Q: What is the target, and where does the binder sit?

A: It is a DUF393 domain-containing protein from an unclassified Candidatus Xiphinematobacter, possibly just one domain of it. The site is mostly helical, with a cluster of arginines beside aromatic and aliphatic side chains.

Q: We start from an 86-residue minibinder and these sequences.

Target: MSTSLTILPYPLLIFDGDCRFCQRQVLRWRRVTGDRVFYIPYQSIIVDREYLGVSRQEFESSIQLLESKRKHRRQGADAVLHALACGDRIWRGFATLYDRCPAFASASELLYRVVARARGVLL

Binder: MEEEKEAIKKAVLFFIGMGEDFVEEILEKRGPSPKLERAYRRFRRESRAVRKRLEEGDDPEKALFKFFFAVMRFFVEAISLYRERR

Here is the predicted structure of the unmutated complex.
């Protein structure tokens, strides 16, 4: 069953629903964020994917965070940190560091890509 | 100051939990073998040691590096074993 983006609350984190590891992390992240972040598998919004301008391949390779209906999309480590920041001030600190320190942002995204690559090879 | 140190420790433990989940998922997906189980037991000992030292007040940055090394060692061993089975 597809769900329209126009009726979902924001911020909205979109993840790969067919990825068991990803599902486990979403459960962990939800304990930090509570209802301050809404979580939905991209498979539930297939009709609206072209509207977002995000390919299926992008959804499979990284999670997406939508802070509003039309703009302010984050992906990868950026998405994870800013979602967690909604729930806890320590994560707000790390999200601020991501926004202000290019070295930290680059390292975070490198780590994210390593995990994603390892997931593709070993899972 | 103590609040910041405790918060950083919690964040590090959170990252460690995510890494442990990933290693466990690899073990479950690839199925057990004697070599992979030995690699996993080594990883488990290393992860437990990192957690213990972190709880004892060890430097969080040092803990993260040790944990990352443990995860990468497990990845290398898992990839090596995967290619041997081909």
């Amino acid at each position: 069953m597809s769900t329209s983006l126009t009726i979902l609350p924001y911020p909205l984190l979109i993840f790969d629903g067919d990825c068991r590891f990803c599902q486990r992390q979403v459960l962990r992240w939800r304990r930090v964020t509570g209802d301050r972040v809404f979580y939905i598998p991209y498979q539930s919004i297939i009709v609206d994917r072209e509207y977002l301008g995000v390919s299926r391949q992008e959804f499979e390779s990284s999670i997406q965070l939508l802070e509003s209906k039309r703009k302010h999309r984050r992906q990868g480590a950026d998405a994870v940190l800013h979602a967690l920041a909604c729930g806890d001030r320590i994560w707000r600190g790390f999200a601020t560091l991501y926004d202000r320190c290019p070295a930290f942002a680059s390292a975070s995204e490198l780590l994210y890509r390593v995990v994603a690559r390892a997931r593709g090879v070993l899972l | 100051m103590e609040e910041e140190k405790e918060a950083i420790k919690k964040a590090v433990l959170f990252f460690i939990g995510m890494g442990e989940d990933f290693v466990e998922e690899i073990l479950e997906k690839r199925g057990p073998s004697p070599k992979l189980e030995r690699a996993y037991r080594r990883f488990r000992r290393e992860s437990r040691a990192v957690r213990k030292r972190l709880e004892e007040g060890d430097d969080p940055e040092k803990a993260l590096f040790k944990f990352f090394f443990a995860v990468m060692r497990f990845f290398v061993e898992a990839i090596s074993l995967y290619r041997e089975r081909r």

How do they meet?

A: Mainly through the binder's first helix, with help from its third. All structures and outcomes here come from computation, not from an assay.

Q: How would you classify the first trial, E24D with E28R?

A: Affinity-enhancing, by prediction, so it becomes the incumbent, the design to build on. In the first helix, Asp24 barely reaches the target's Arg24, which Glu24 salt-bridged, while the new Arg28 lies against the target's Arg20 despite their like charges. Neither explains the gain, though binder Arg30 adds a hydrogen bond to the target's Val121 backbone.

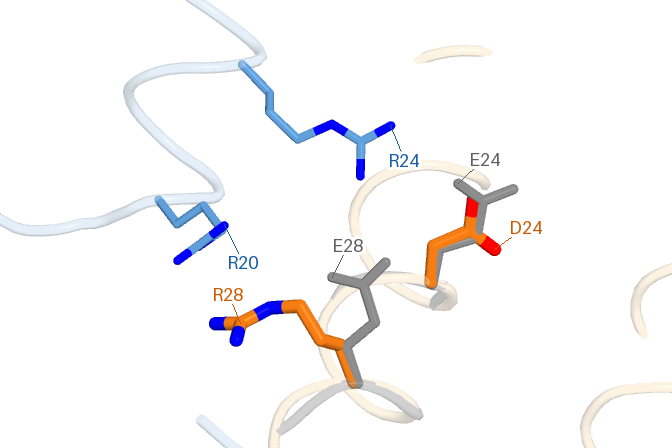
E24D and E28R beside target Arg20 and Arg24, with old side chains gray, new ones orange and target residues blue. Dashes in these pictures mark polar contacts in a single prediction; the description keeps to bonds found in a majority of the models.

Q: Could F14Y, R30K and F68V weaken the interaction?

A: Yes, they likely weaken it greatly. Tyr14 keeps the old ring's contacts and hydrogen-bonds to the target's Arg28 backbone. However, Lys30 loses the Val121 bond and its packing on target Leu122, and the smaller Val68, in the third helix, no longer reaches target Leu111. Lost packing may be the cost.

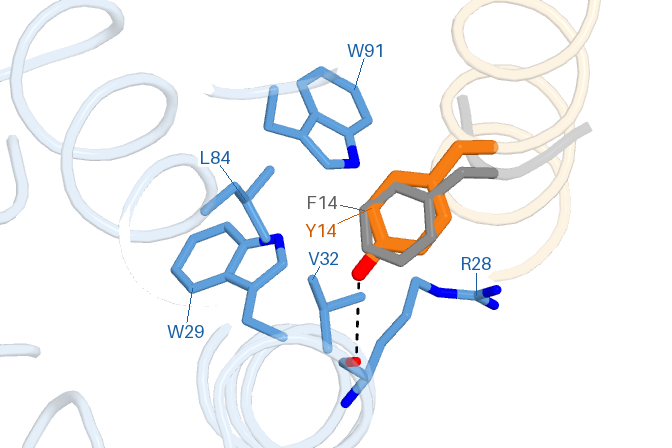
F14Y among target Arg28, Trp29, Val32, Leu84 and Trp91.

Q: What consequence do G17D, Y82K and R85L have?

A: Predicted binding becomes stronger, and all three are kept. Gly17 offered the target's Arg28 only a backbone hydrogen bond; Asp17 supplies a complementary charge and forms a salt bridge. In the third helix, Lys82 bonds to the target's Val121 backbone, where tyrosine hardly touched, while position 85 stays clear. These gains plausibly outweigh binder Arg30's lost backbone bonds.

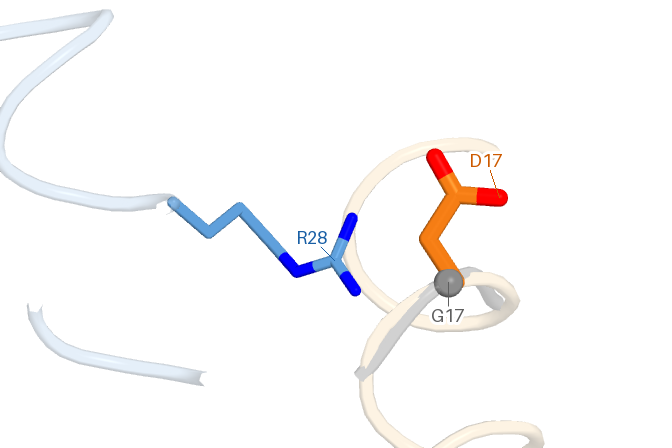
G17D next to target Arg28.

Q: Tell me whether A11L, I26V, R30Y and S80E gain or lose affinity.

A: They gain predicted affinity, giving a new incumbent. Leu11 presents more nonpolar surface than alanine to target Trp91 and Phe94. Val26 touches target Leu123 as well as Leu122, and Tyr30 rests on Leu122 and bonds to its backbone, where arginine only grazed it. Glu80 makes no contact. Binder Lys10 also gains a salt bridge to target Asp88, so no single swap can take the credit.

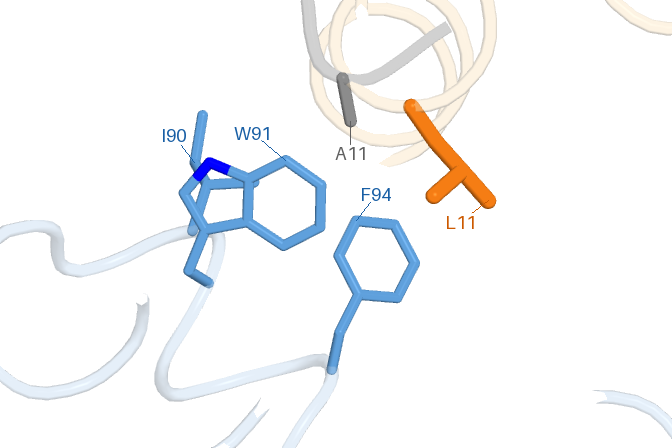
A11L with target Ile90, Trp91 and Phe94.

Q: Is binding gained or reduced with M18T, K35R and F75L?

A: Neither; it is predicted to be about unchanged, and the incumbent stays. Thr18 gives up methionine's contact with target Val115 but hydrogen-bonds to target Gln25. Leu75 keeps target Leu122 and loses Ala118, while position 35, in the second helix, remains off the interface. Gains and losses may cancel.

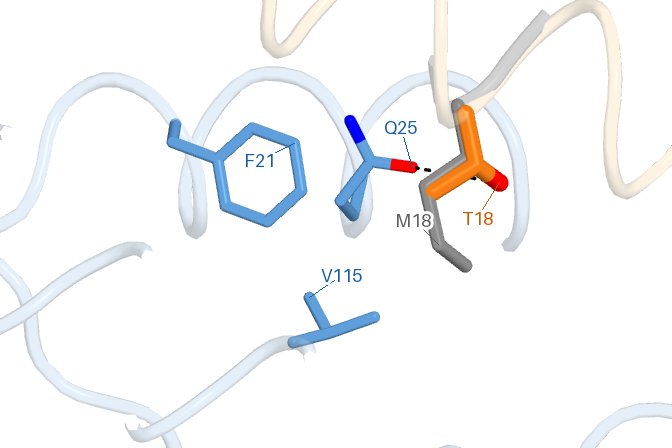
M18T near target Phe21, Gln25 and Val115.

Q: Do K10F and K29N compromise binding relative to the incumbent?

A: Yes, the prediction is weaker. Phe10 still lies on target Ile90 and Trp91 but has no charge to pair with Asp88. Asn29 bonds to the backbone of target Leu122 instead of Leu123, and binder Tyr30 loses its own bond there. Both lysines may be useful for combining reach with a polar tip.

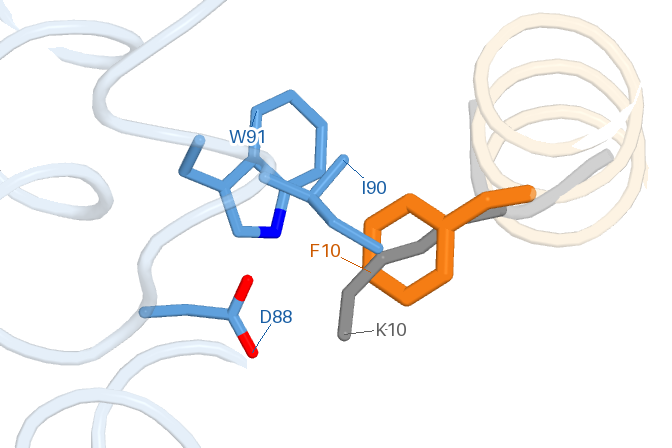
K10F beside target Asp88, Ile90 and Trp91.

Q: How would you classify D21W, V26Y and K29L?

A: Strongly affinity-reducing in the prediction, with no reliable pose from which to read new contacts. Binder Asp21 had bridged target Arg24 and Arg28 and hydrogen-bonded to Gln25; tryptophan cannot replace that charge. Tyr26 may crowd the target's terminal leucines, and Leu29 lacks the amine to bond to their backbone.

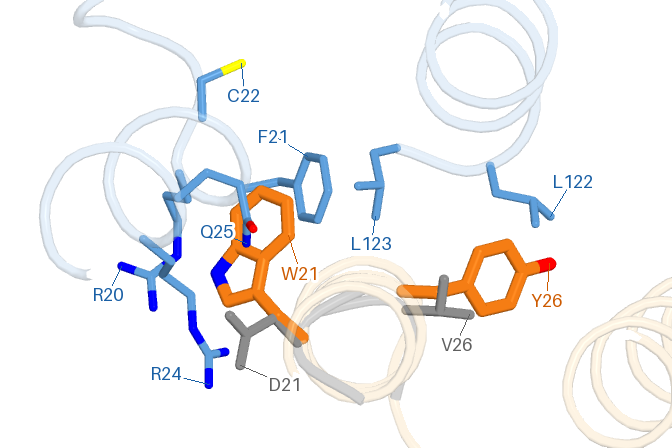
D21W and V26Y laid onto the earlier pose, near target Arg20, Phe21, Arg24, Gln25, Leu122 and Leu123.

Q: Could A7L, E25D and Y30R weaken the interaction?

A: Yes, a large drop is predicted. Leu7 adds target Ile90 to its Phe94 contact, but Asp25 keeps only the salt bridge to target Arg24, losing Arg20 and the packing on Phe21. Arg30 gives up tyrosine's hold on target Leu122. Glutamate's extra carbon seems useful for spanning both arginines.

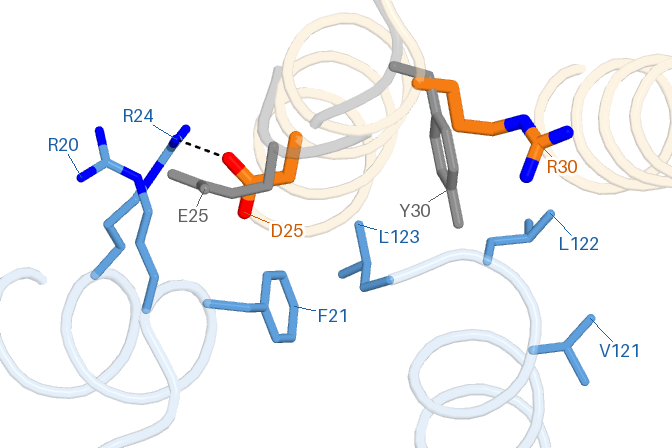
E25D and Y30R with target Arg20, Phe21, Arg24, Val121, Leu122 and Leu123.

Q: What do I8M, E25K and V26A do to binding?

A: Predicted binding becomes much weaker, and the binder's placement is uncertain. Lys25 puts a positive charge where glutamate paired with target Arg20 and Arg24, so repulsion is a reasonable suspect. Ala26 offers the target's terminal leucines less surface, while Ile8 had only brushed target Phe94.

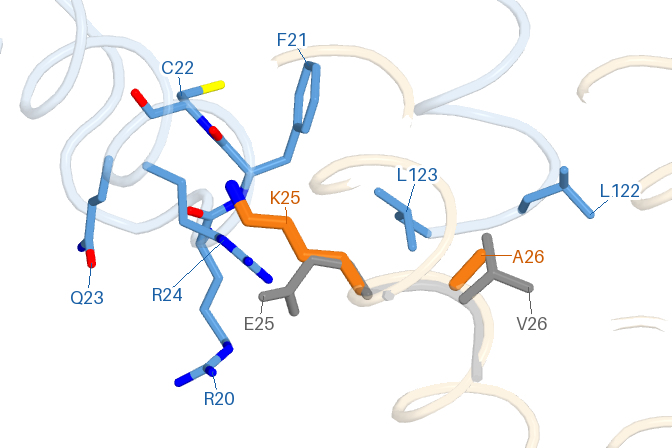
E25K and V26A superposed on the earlier pose, near target Arg20, Phe21, Arg24, Leu122 and Leu123.

Q: Does the L11A, F22L and K82N variant gain or lose affinity?

A: It loses affinity in the model. Binder Phe22 had nestled among target Phe21, Ala118, Arg119, Leu122 and Leu123; leucine reaches only Phe21, suggesting that this hollow needs a larger side chain. Asn82 loses the bond to target Val121, while Ala11 still touches both of its aromatic partners.

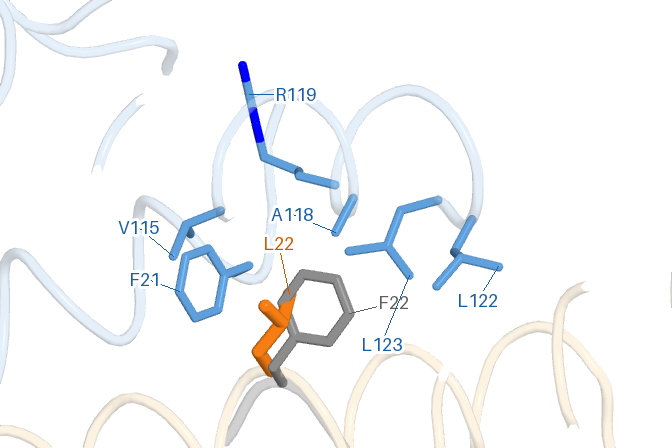
F22L among target Phe21, Val115, Ala118, Arg119, Leu122 and Leu123.

Q: Is binding gained or reduced with D17P, F75L and K82H?

A: Reduced, by prediction. Pro17 touches the target's Arg28 without a salt bridge and may strain the helix. His82 loses the bond to target Val121, and Leu75 scarcely meets Leu122. F75L appeared earlier in a neutral trial, which points tentatively to the other swaps.

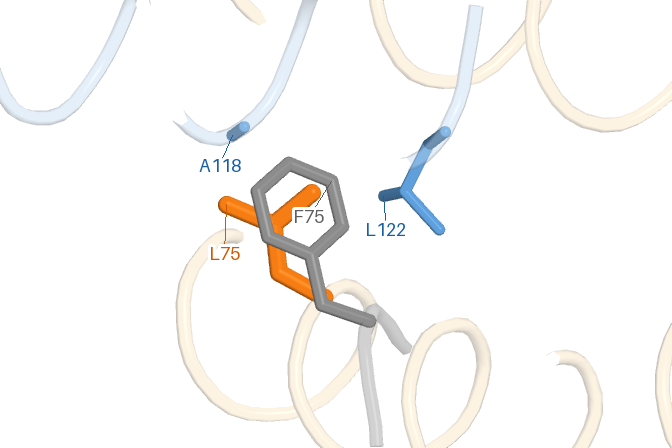
F75L opposite target Ala118 and Leu122.

Q: Do F14W and D21A compromise binding?

A: Yes, severely in the prediction. Trp14 keeps target Leu84 and Trp91 and adds Trp29, but Ala21 loses both of aspartate's salt bridges and its bond to target Gln25. Binder Asp17 also parts from target Arg28. Extra aromatic contact apparently cannot make up for that polar network.

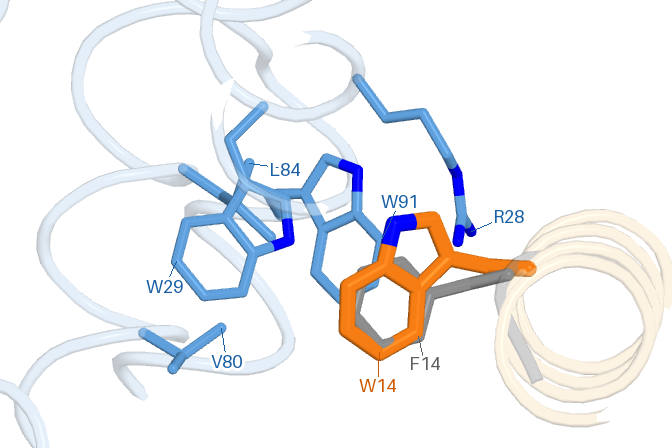
F14W with target Arg28, Trp29, Val80, Leu84 and Trp91.

Q: How would you classify D17M, D21K and F22W?

A: Strongly affinity-reducing as modelled, with no dependable pose. Both binder aspartates that paired with target Arg28 are gone, one replaced by a positive charge that probably repels it. Trp22 may also overfill the hollow that phenylalanine occupied.

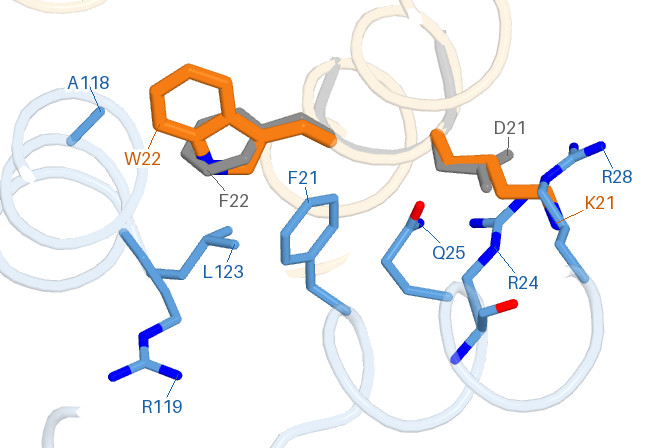
F22W and D21K placed on the earlier pose, near target Phe21, Arg24, Gln25, Arg28, Ala118, Arg119 and Leu123.

Q: Could L11I and R28A weaken the interaction?

A: Yes, they likely do. Ile11 meets target Trp91 and Phe94 as leucine did, though its branching near the backbone suits a helix less well. Ala28 loses arginine's contact with target Arg20. That contact may help despite the like charges, but the cause is unresolved.

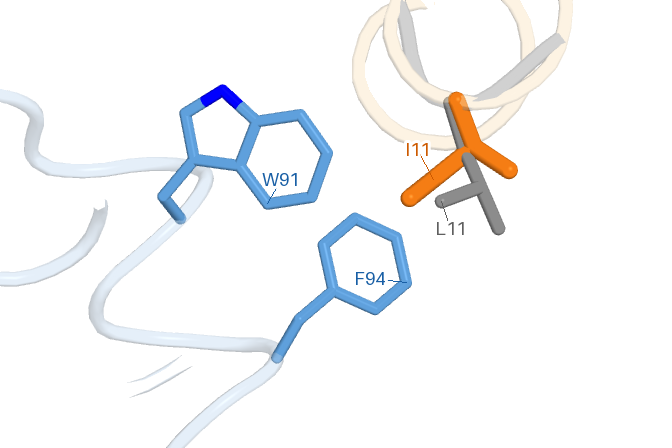
L11I against target Trp91 and Phe94.

Q: What consequence do A7V, F14W, F15I and D17T have?

A: Computed binding becomes weaker. Val7 and Ile15 keep their target partners, Phe94 and Leu111, and Trp14 again adds Trp29. But uncharged Thr17 cannot salt-bridge target Arg28, and binder Lys10 loses target Asp88 and Trp91. The missing charge pairs are a plausible cause.

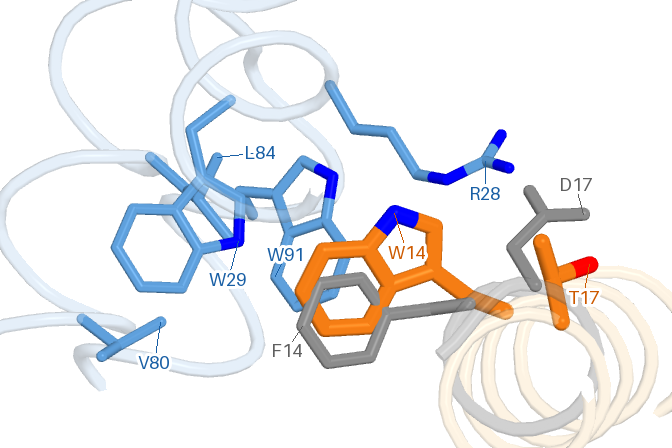
F14W and D17T near target Arg28, Trp29, Val80, Leu84 and Trp91.

Q: Tell me whether A7I, L11N, F15L and Y30R gain or lose affinity.

A: They lose a great deal of predicted affinity. Ile7 shifts from target Phe94 to Ile90, polar Asn11 loses Trp91, and Leu15 falls short of Leu111. Arg30 again only skims target Leu122. Nonpolar packing thins at both ends of the helix, which could explain the drop.

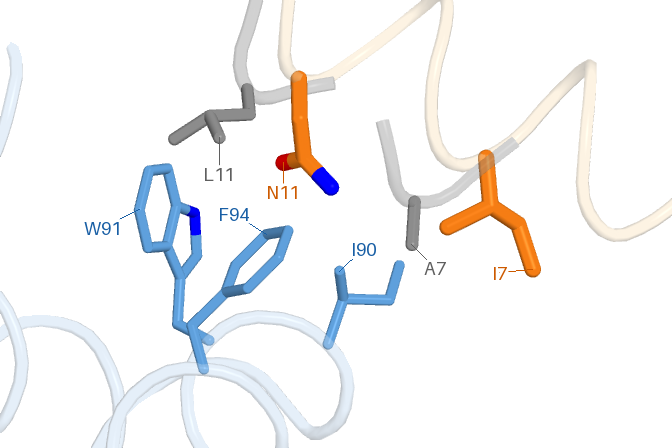
L11N and A7I with target Ile90, Trp91 and Phe94.

Q: Is binding gained or reduced with D21A and E25R?

A: Sharply reduced in the prediction, and no convincing pose emerges. These two binder acids had together engaged target Arg20, Arg24 and Arg28. Removing one charge and reversing the other probably turns attraction into repulsion.

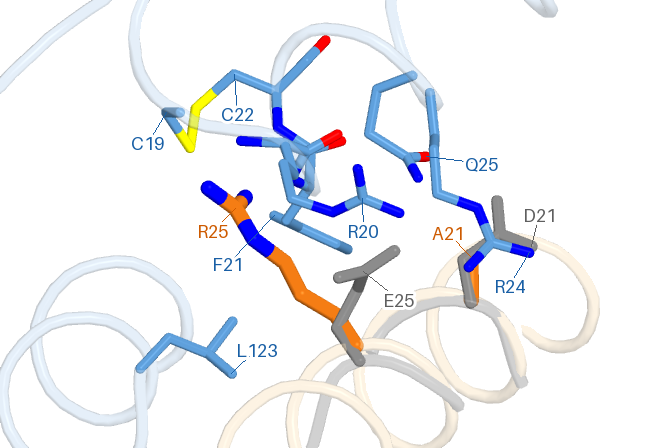
E25R and D21A overlaid on the earlier pose, near target Arg20, Phe21, Arg24, Gln25 and Leu123.

Q: Do L11H and D24E compromise binding?

A: Yes, a steep loss is predicted. His11 hydrogen-bonds to target Asp88 and touches Ile90 and Trp91 but leaves Phe94, while binder Lys10 loses its Asp88 salt bridge. Glu24 misses target Arg24, which Asp24 pairs with in the incumbent. As with asparagine, a polar residue at 11 may unsettle the aromatic patch.

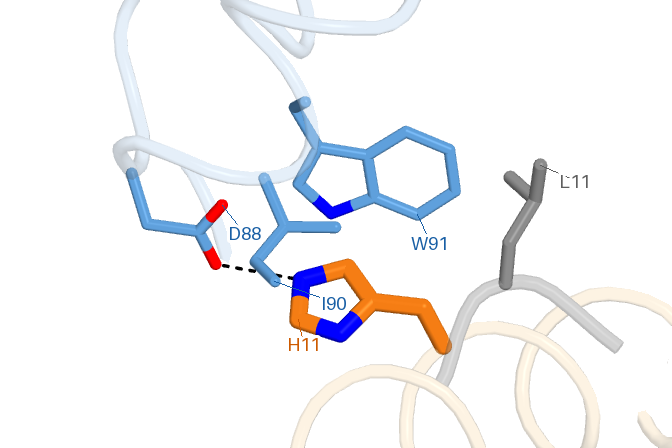
L11H with target Asp88, Ile90 and Trp91, the old binder laid onto the new pose.

Q: How would you classify F14I, D17E, F22Y and Y30R?

A: Strongly affinity-reducing by prediction, without a trustworthy pose. Ile14 removes the ring that met target Leu84 and Trp91, Glu17 lengthens the acid facing Arg28, Tyr22 brings a hydroxyl into a largely nonpolar hollow, and Arg30 replaces the ring on Leu122. Their effects cannot be separated.

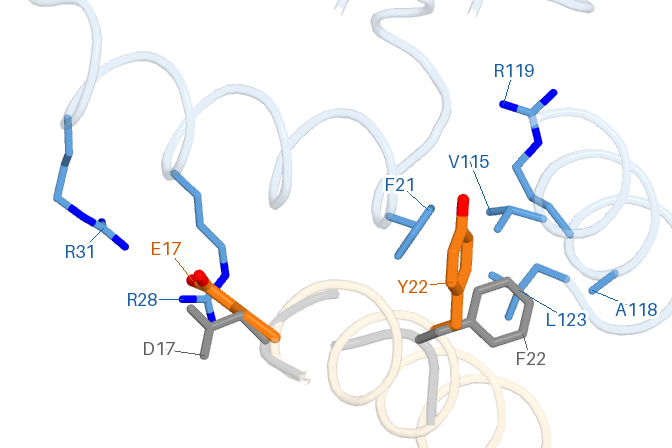
F22Y and D17E set on the earlier pose, near target Phe21, Arg28, Arg31, Val115, Ala118, Arg119 and Leu123.

Q: Which design comes out best?

A: The incumbent from the fourth trial, carrying A11L, G17D, E24D, I26V, E28R, R30Y, S80E, Y82K and R85L. Its interface is modelled with confidence, and its predicted binding is far better than the starting design's.

Final binder: MEEEKEAIKKLVLFFIDMGEDFVDEVLRKYGPSPKLERAYRRFRRESRAVRKRLEEGDDPEKALFKFFFAVMRFFVEAIELKRELR

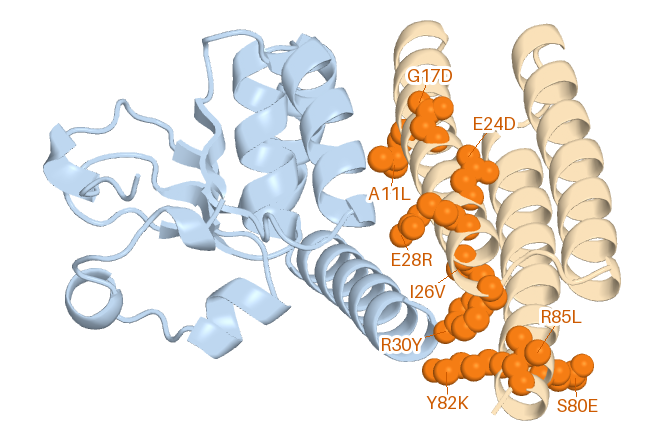
The whole final complex, with the target pale blue, the binder pale orange and side chains that differ from the start as orange spheres.

Q: What does this target want from a binder?

A: The predictions favor an acidic stripe on the first helix, with Asp17, Asp21, Asp24 and Glu25 facing target Arg20, Arg24 and Arg28. Nonpolar packing flanks it. On one side, binder Leu11, Phe14 and Phe15 cover target Leu84, Trp91, Phe94 and Leu111, with Lys10 reaching Asp88. On the other, binder Phe22 fills the hollow beside target Phe21, while Val26, Tyr30 and the third helix's Phe75 and Ile79 surround Leu122. Binder Lys29, Tyr30 and Lys82 bond to the backbone of the target's tail.

Since swaps always came in groups, individual preferences are inferences. Still, the predictions disfavor removing or reversing the charges at binder positions 17, 21 and 25, placing polar residues at 11, replacing the phenylalanines at 14 and 22, and returning Tyr30 to arginine.